The binder covers a strand edge and the neighbouring helices of a restriction endonuclease type IV Mrr domain-containing protein from Gammaproteobacteria. This surface offers backbone hydrogen bonds, hydrophobic patches and scattered charges. All structures and binding effects here are computed, not measured.

Target: MITSYRQMISDIQELLNFLNALGIDASLKSHLENDYLEATIFVENYEAGNHSLLTDQGRSALGGLHELFKWLWSIKDSESFNILVPHLRMMAESAIRINSKTPMINPVTGKQDDSTNKLIETIVAMFAIKVGSEVDLDDPINSSGGENPDIIFKHSGDRIAIACKTIRGTSSSALLDNFKSAAKQIERADCDYGYVAINAMNILPHQKIEANVYSDLFVPFNLVTQDIVELLESLKVDAKAELIEIFNNSKVRPVILTFIHSNTRLTSPIGHMSTMIKSTFATELIPDDYTGRDMELLSLVNEFIHNRL

Starting minibinder: FFFYFSSEDEDAIELLEKLNEAIREKKLPDIIIYPDFYLFVDEDEEEEAIDFYREVQRNAVQSFLDSLS

Structure prediction before any mutation:
């Protein structure tokens, strides 16, 4: 897709005005205000011809805020939109963009705490609002302590659950534990079937990709997927029997890896171009365990993530 | 890797057919990846960047196909 720097800043300003009207203030204590400032400085320096002052952080903030705008604008007039407001508030206070590492630090204690960010849950909730009905979100403030899946919604006559997990490392045993925890949430839920969504942004080589300029986008796409592919292959080898058991006669469908977002630069005839790369899915188990409805839903998530819905 | 192609890009249609054949033949069932990318340009360059965007897509698909050999 192609977009202009001026349009991106205009869209991001509309995003901030919209969030403020919902009572979500870009205060000095939020990542939202810092990212808005970094994106604005990037575009000002670009338009002034000060290319030596362009930063990886500014490029990343610009891309990430603009994709959030595009997702929200696709659902802002939905009858179900207001259910999302508590999630948006929590997300705005901690982490607002998926194209970088997800902060996992508790703002009260200053210690690492996986429960403080609502980034992947909010993105999946926006998807559920876009394509579904009867959307039911787990309370982001007074959560069930991990007993309920994050999202339940109705689509094409089915009640679908999505349980979200953010991972920090490449340990296959830790990934299995997260997957089993999410699978239990889905099994207990009032749903026909469900999916596990994993935010893997903390294990991607963002710094390496951001620092380089590429002539072939296959190179950075391969780099962002390499560790995830290795992790999934290790999981399938180390936990083969457990994965087979989880999927056999279960409401849990194959793992959905939805979010591979990073920022880089391309060589072109007109100089180096800023770009954001996005990929949406990986499936751990196939094909005899999947259905036409699984593939339809996977396609819809991909189209939503890429702003094609 | 599956890029979205315009139906007006005839060279991309042929590459998509080769990609689908290679996937069926190799049967790569475990991981499905839907990549795309976003070019940031000046407002007056958007139409000129379309041909470059399509070329970048075709080159990435060709590099992926070459990696399957």
């Amino acid at each position: 897709m192609i977009t202009s720097y001026r349009q991106m800043i205009s869209d991001i300003q509309e995003l901030l005005n919209f969030l403020n009207a919902l009572g979500i203030d870009a205060s000095l204590k939020s990542h939202l205000e810092n990212d808005y400032l970094e994106a604005t400085i990037f575009v000002e320096n670009y338009e002034a011809g000060n290319h030596s002052l362009l930063t990886d952080q500014g490029r990343s903030a610009l891309g990430g805020l603009h994709e959030l705008f595009k997702w929200l604008w696709s659902i802002k007039d939905s009858e179900s939109f207001n259910i999302l407001v508590p999630h948006l508030r929590m997300m705005a206070e901690s982490a607002i963009r998926i194209n970088s590492k997800t902060p996992m630090i508790n703002p009260v204690t200053g210690k690492q705490d996986d429960s403080t960010n609502k980034l992947i849950e909010t993105i999946v909730a926006m998807f559920a609002i876009k394509v579904g009905s009867e959307v039911d979100l787990d309370d982001p403030i007074n959560s069930s302590g991990g007993e309920n899946p994050d999202i339940i919604f109705k689509h094409s006559g089915d009640r679908i659950a999505i349980a979200c997990k953010t991972i920090r490392g490449t340990s296959s045993s830790a990934l299995l534990d997260n997957f089993k925890s999410a699978a239990k949430q889905i099994e207990r839920a009032d749903c026909d079937y469900g999916y596990v969504a994993i935010n893997a942004m903390n294990i991607l080589p963002h710094q390496k990709i951001e620092a380089n300029v590429y002539s072939d986008l296959f190179v950075p796409f391969n780099l962002v997927t390499q560790d995830i592919v290795e992790l999934l292959e290790s999981l399938k080898v180390d936990a083969k029997a457990e994965l087979i058991e989880i999927f056999n006669n279960s409401k849990v469908r194959p793992v959905i890896l939805t979010f591979i977002h990073s920022n880089t630069r391309l060589t072109s005839p007109i100089g180096h171009m800023s770009t954001m790369i996005k990929s949406t899915f990986a499936t751990e188990l196939i094909p005899d365990d999947y259905t036409g409805r699984d593939m339809e839903l996977l396609s819809l998530v991909n189209e939503f993530i890429h702003n094609r819905l | 890797f599956f890029f979205y192609f315009s139906s007006e890009d005839e060279d991309a249609i042929e590459l998509l057919e080769k990609l689908n054949e290679a996937i069926r033949e190799k049967k790569l069932p475990d991981i499905i990846i839907y990549p795309d990318f976003y070019l940031f340009v000046d407002e007056d360059e958007e139409e000129e960047a379309i041909d470059f965007y399509r070329e970048v897509q075709r080159n990435a698909v060709q590099s992926f196909l070459d990696s399957l050999s």

Each candidate mutates the parent, the best design so far.

## Positions 30, 32 and 35

What do D30->P, I32->T and P35->M do together? Binder D30 forms a salt bridge with target K236 but sits near the like-charged E233. I32 touches target M295, and P35 target F221.

Predicted binding is stronger, and this candidate becomes the parent. P30 gives up the salt bridge, T32 keeps a backbone bond to target A282, and M35 still meets F221. Relieving repulsion or removing a proline from the strand may help, but neither is tested alone.

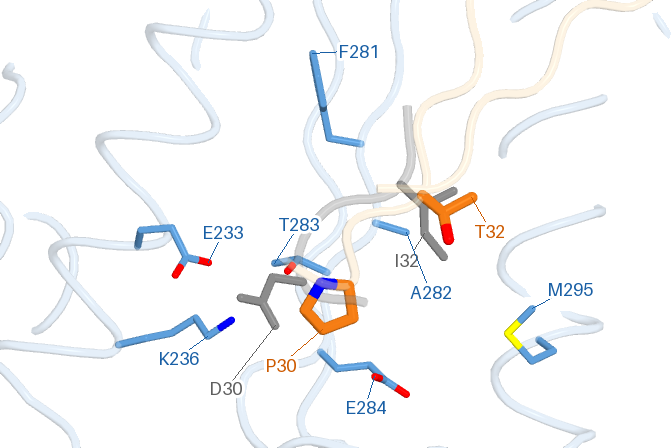
D30->P and I32->T near target E233, K236, A282 and M295, with old side chains gray, new ones orange and target residues blue. These views use one predicted model apiece and draw its polar contacts as dashes; the text follows the consensus of the predictions, so the two can differ.

## Positions 33 and 38

How about I33->K with Y38->F? In the parent, I33 rests against target F281, while Y38 hydrogen-bonds to target K278, H306 and N307.

The predicted loss is large, so the parent stays. K33 finds no lasting partner, and F38 lacks those bonds. Putting a charge beside an aromatic ring in place of isoleucine is one plausible cause.

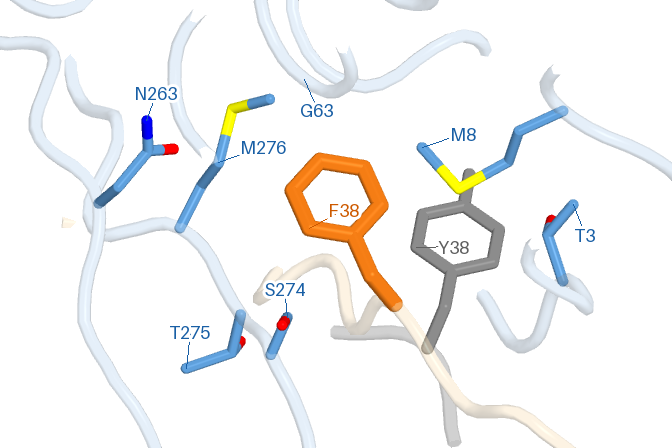
Y38->F near target G63, T275 and M276, with the old binder laid onto the new pose.

## Positions 39 and 45

What follows from L39->K and E45->A? Binder L39 pairs its backbone with target M1 and T3 and touches M273. E45 only grazes target I270.

Predicted affinity falls sharply, and both are dropped. No reliable pose emerges, so new contacts are unknown, though lysine probably suits the hydrophobic setting poorly.

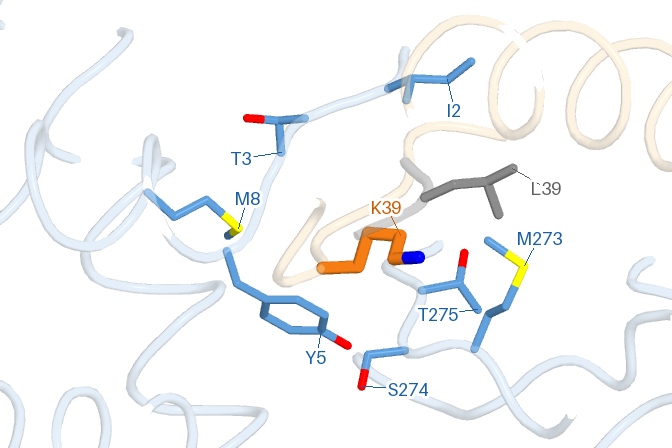
L39->K near target I2, T3 and M273, with the variant laid onto the earlier pose.

## Positions 29 and 34

Where do P29->Y and Y34->D lead? Binder P29 touches target E233, and Y34 lies against target N302 and H306.

The pair is expected to hurt and is discarded. Y29 also reaches target V229. D34 gains a salt bridge to target R308 but approaches E303, and that repulsion, or the missing ring, may outweigh the gain.

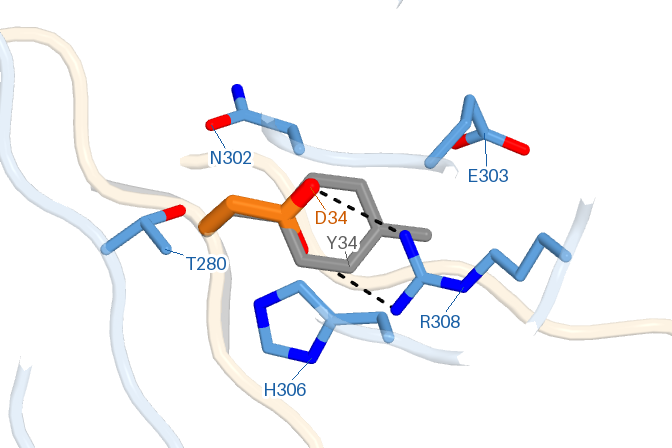
Y34->D near target N302, E303, H306 and R308.

## Positions 38 and 63

What happens with Y38->S and S63->G? Besides its hydrogen bonds, binder Y38 leans on target M1, M276 and K278. S63 bonds to target D216 and touches F218.

Predicted affinity rises, giving a new parent. S38 retains only its backbone bonds to target T275 and M276, and G63 just brushes F218. Binder F37 now reaches target F221, and V41 target M273, so the strand may settle better. Tyrosine's side-chain bonds appear dispensable.

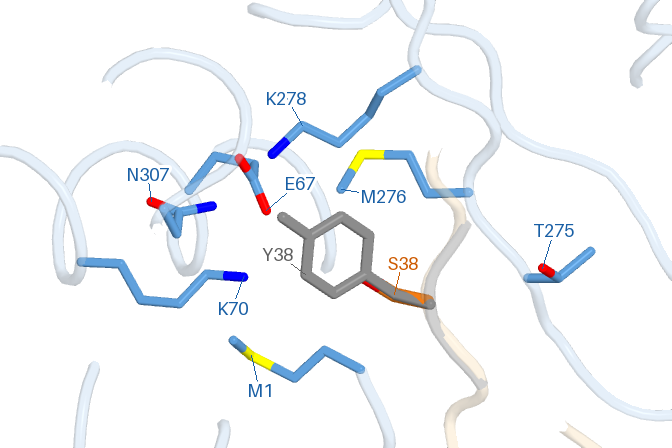
Y38->S near target M1, T275, M276 and K278.

## Positions 39 and 40

How do L39->A and F40->V fare? Binder L39 touches target M273, while F40 sits among target Y5, M8, G63 and S274.

Predicted binding is far weaker, and the parent stands. Both residues keep their backbone bonds and most neighbours, although V40 loses target G63 while picking up T3 and S4. The smaller side chains probably leave the space underfilled.

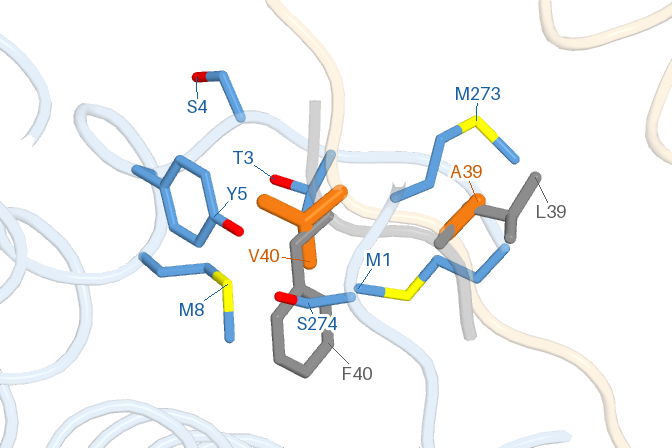
F40->V and L39->A near target Y5, M8, M273 and S274.

## Positions 36, 50 and 52

What comes of D36->L, I50->W and F52->Y? Binder D36 forms a salt bridge with target R308, and I50 touches target I2. F52 covers target L266, S268, P269 and M273.

They bring a large predicted loss and are set aside. The complex cannot be modelled with confidence. Crowding by tryptophan or leucine in a polar spot could contribute, but the cause is unresolved.

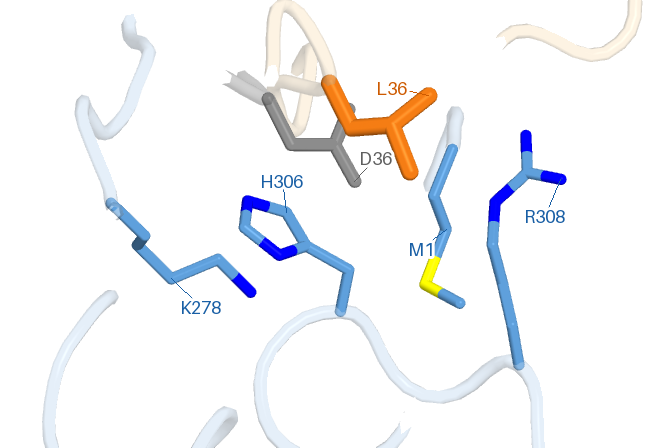
D36->L near target K278, H306 and R308.

## Positions 6 and 36

And S6->P with D36->S? Both old binder residues meet target R308, and D36 also touches target H306.

This candidate is expected to help and takes over as parent. S36 exchanges the salt bridge for a hydrogen bond to H306, P6 stays against R308, and binder F5 reaches target F221. The new bond or a stiffer loop may be responsible.

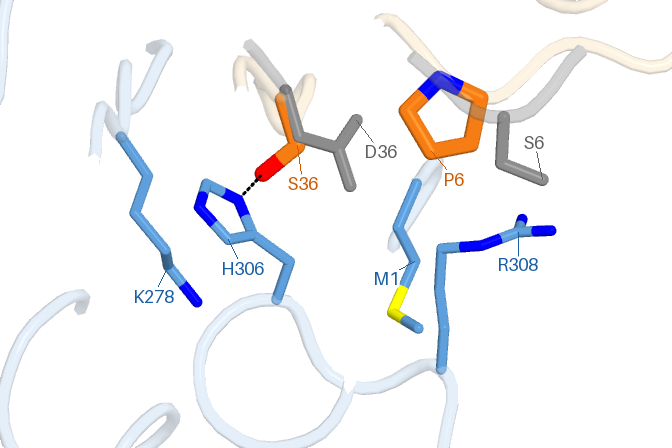
D36->S and S6->P near target K278, H306 and R308.

## Positions 39, 43 and 49

What is the effect of L39->I, E43->D and A49->K? Binder L39 contacts target M273, E43 skims target S4 and R6, and A49 touches target I2.

Predicted binding is about the same, so none is kept. I39 adds target I2, D43 bonds to S4, and K49 shifts to M273. Isoleucine seems to preserve the hydrophobic bulk that lysine and alanine do not.

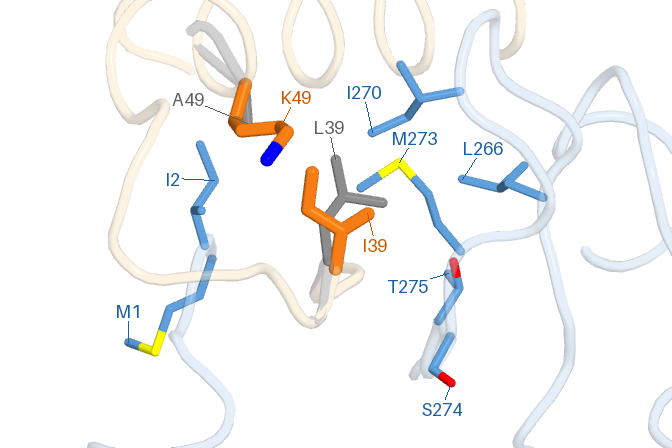
L39->I and A49->K near target I2, L266 and M273.

## Positions 1, 6 and 30

What about F1->V, P6->A and P30->Y? Binder F1 lies on target V229 and P6 on target R308, while P30's backbone bonds to target T283.

Predicted affinity falls steeply, and the parent remains. V1 has no steady partner, A6 still meets R308, and Y30 engages target E284. Losing the ring contact or loosening two loops could each explain it.

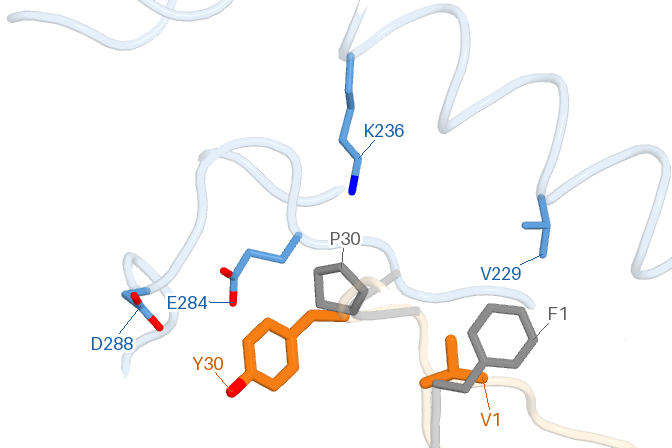
P30->Y and F1->V near target V229, K236 and E284.

## Positions 39 and 52

What if L39->I is paired with F52->L? Both old binder residues touch target M273, and F52 extends to target L266, S268 and P269.

Predicted affinity holds level, and the parent is retained. I39 again adds target I2, while L52 keeps only S268 and M273. Hydrophobic character may matter more here than exact shape.

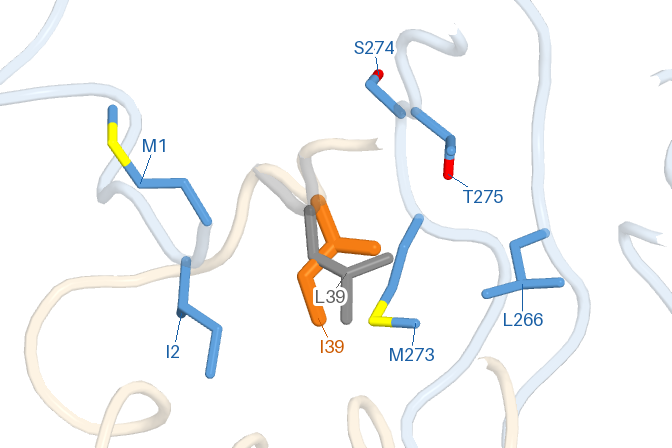
L39->I near target I2, L266 and M273.

## Positions 41 and 45

How does the interface take V41->T and E45->D? Binder V41 touches target I2 and M273, and E45 grazes target Y46 and I270.

There is no clear predicted gain or loss, and neither is adopted. T41 loses those contacts but keeps backbone bonds to target T3 and Y5, while D45 moves against I270. Threonine's valine-like branching probably preserves the strand.

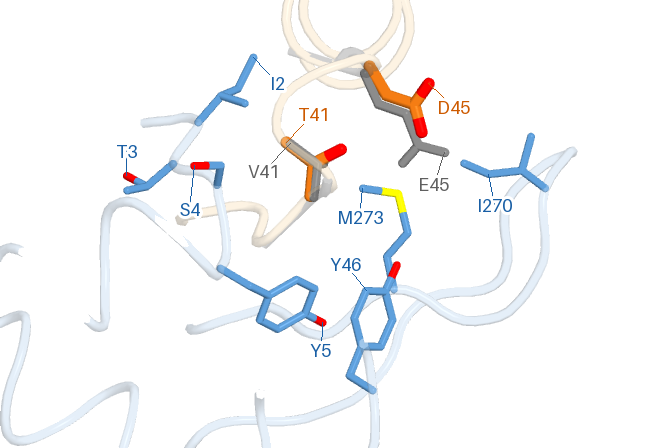
V41->T and E45->D near target I2, T3, Y5 and I270.

## Positions 35 and 37

What do M35->D and F37->Y bring? Binder M35 rests on target F221, and F37 on target L217 and I277.

The pair is expected to hurt badly and is rejected. No dependable pose is found. Both mutations bring polar groups to a hydrophobic patch, where shedding water is probably costly.

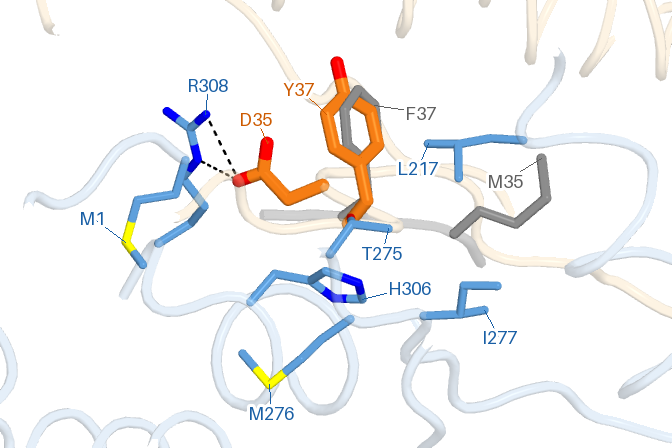
F37->Y and M35->D near target L217, M276 and I277.

## Positions 38 and 46

What results from S38->M and E46->F? Binder S38 makes backbone bonds to target T275 and M276. E46 touches target I2 and hydrogen-bonds to S4.

Predicted binding is essentially unchanged, so the parent stays. M38 adds contact with target M1 and T3, while F46 lies along I2, T3 and S4. The added packing may merely offset the lost hydrogen bonds.

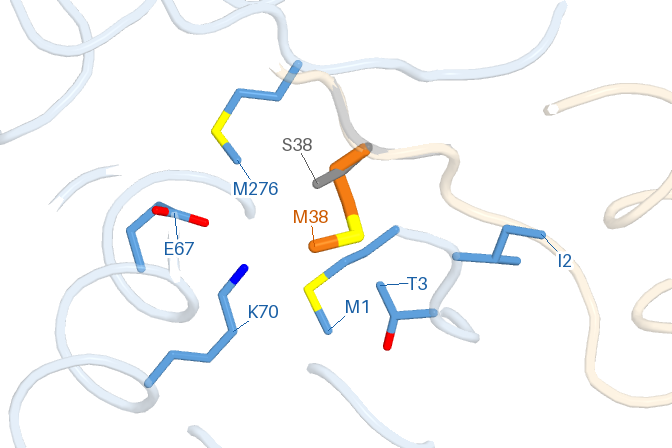
S38->M near target M1, T3 and M276.

## What this target wants

The best design carries S6->P, D30->P, I32->T, P35->M, D36->S, Y38->S and S63->G, a large predicted gain over the start.

Final sequence: FFFYFPSEDEDAIELLEKLNEAIREKKLPPITIYMSFSLFVDEDEEEEAIDFYREVQRNAVQGFLDSLS

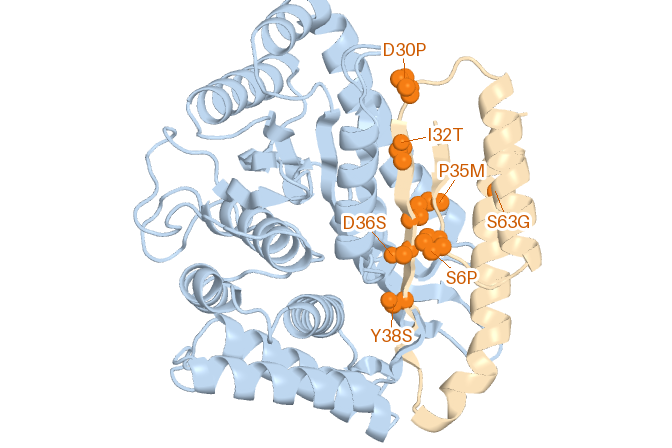
The final complex, with the target pale blue, the binder pale orange and changed side chains as orange spheres.

The predictions favor a binder strand, spanning roughly positions 31 to 41, that pairs with target M1 to Y5 and S274 to A282. It carries hydrophobic side chains: I33 against target F281, M35 against F221, F37 against L217 and I277, leucine or isoleucine at 39 against M273, and a large F40 beside Y5 and M8. Serine suits binder positions 36 and 38, and prolines fit at 6 and 30. The binder's helix adds hydrophobic cover over target I2, L266 and F218.

The predictions argue against charges at binder positions 33, 34, 35 and 39, a hydroxyl on F37, and shrinking 39 and 40 together. Salt bridges to target K236 and R308 appear optional. Because every candidate combines mutations, each single-position preference remains an inference.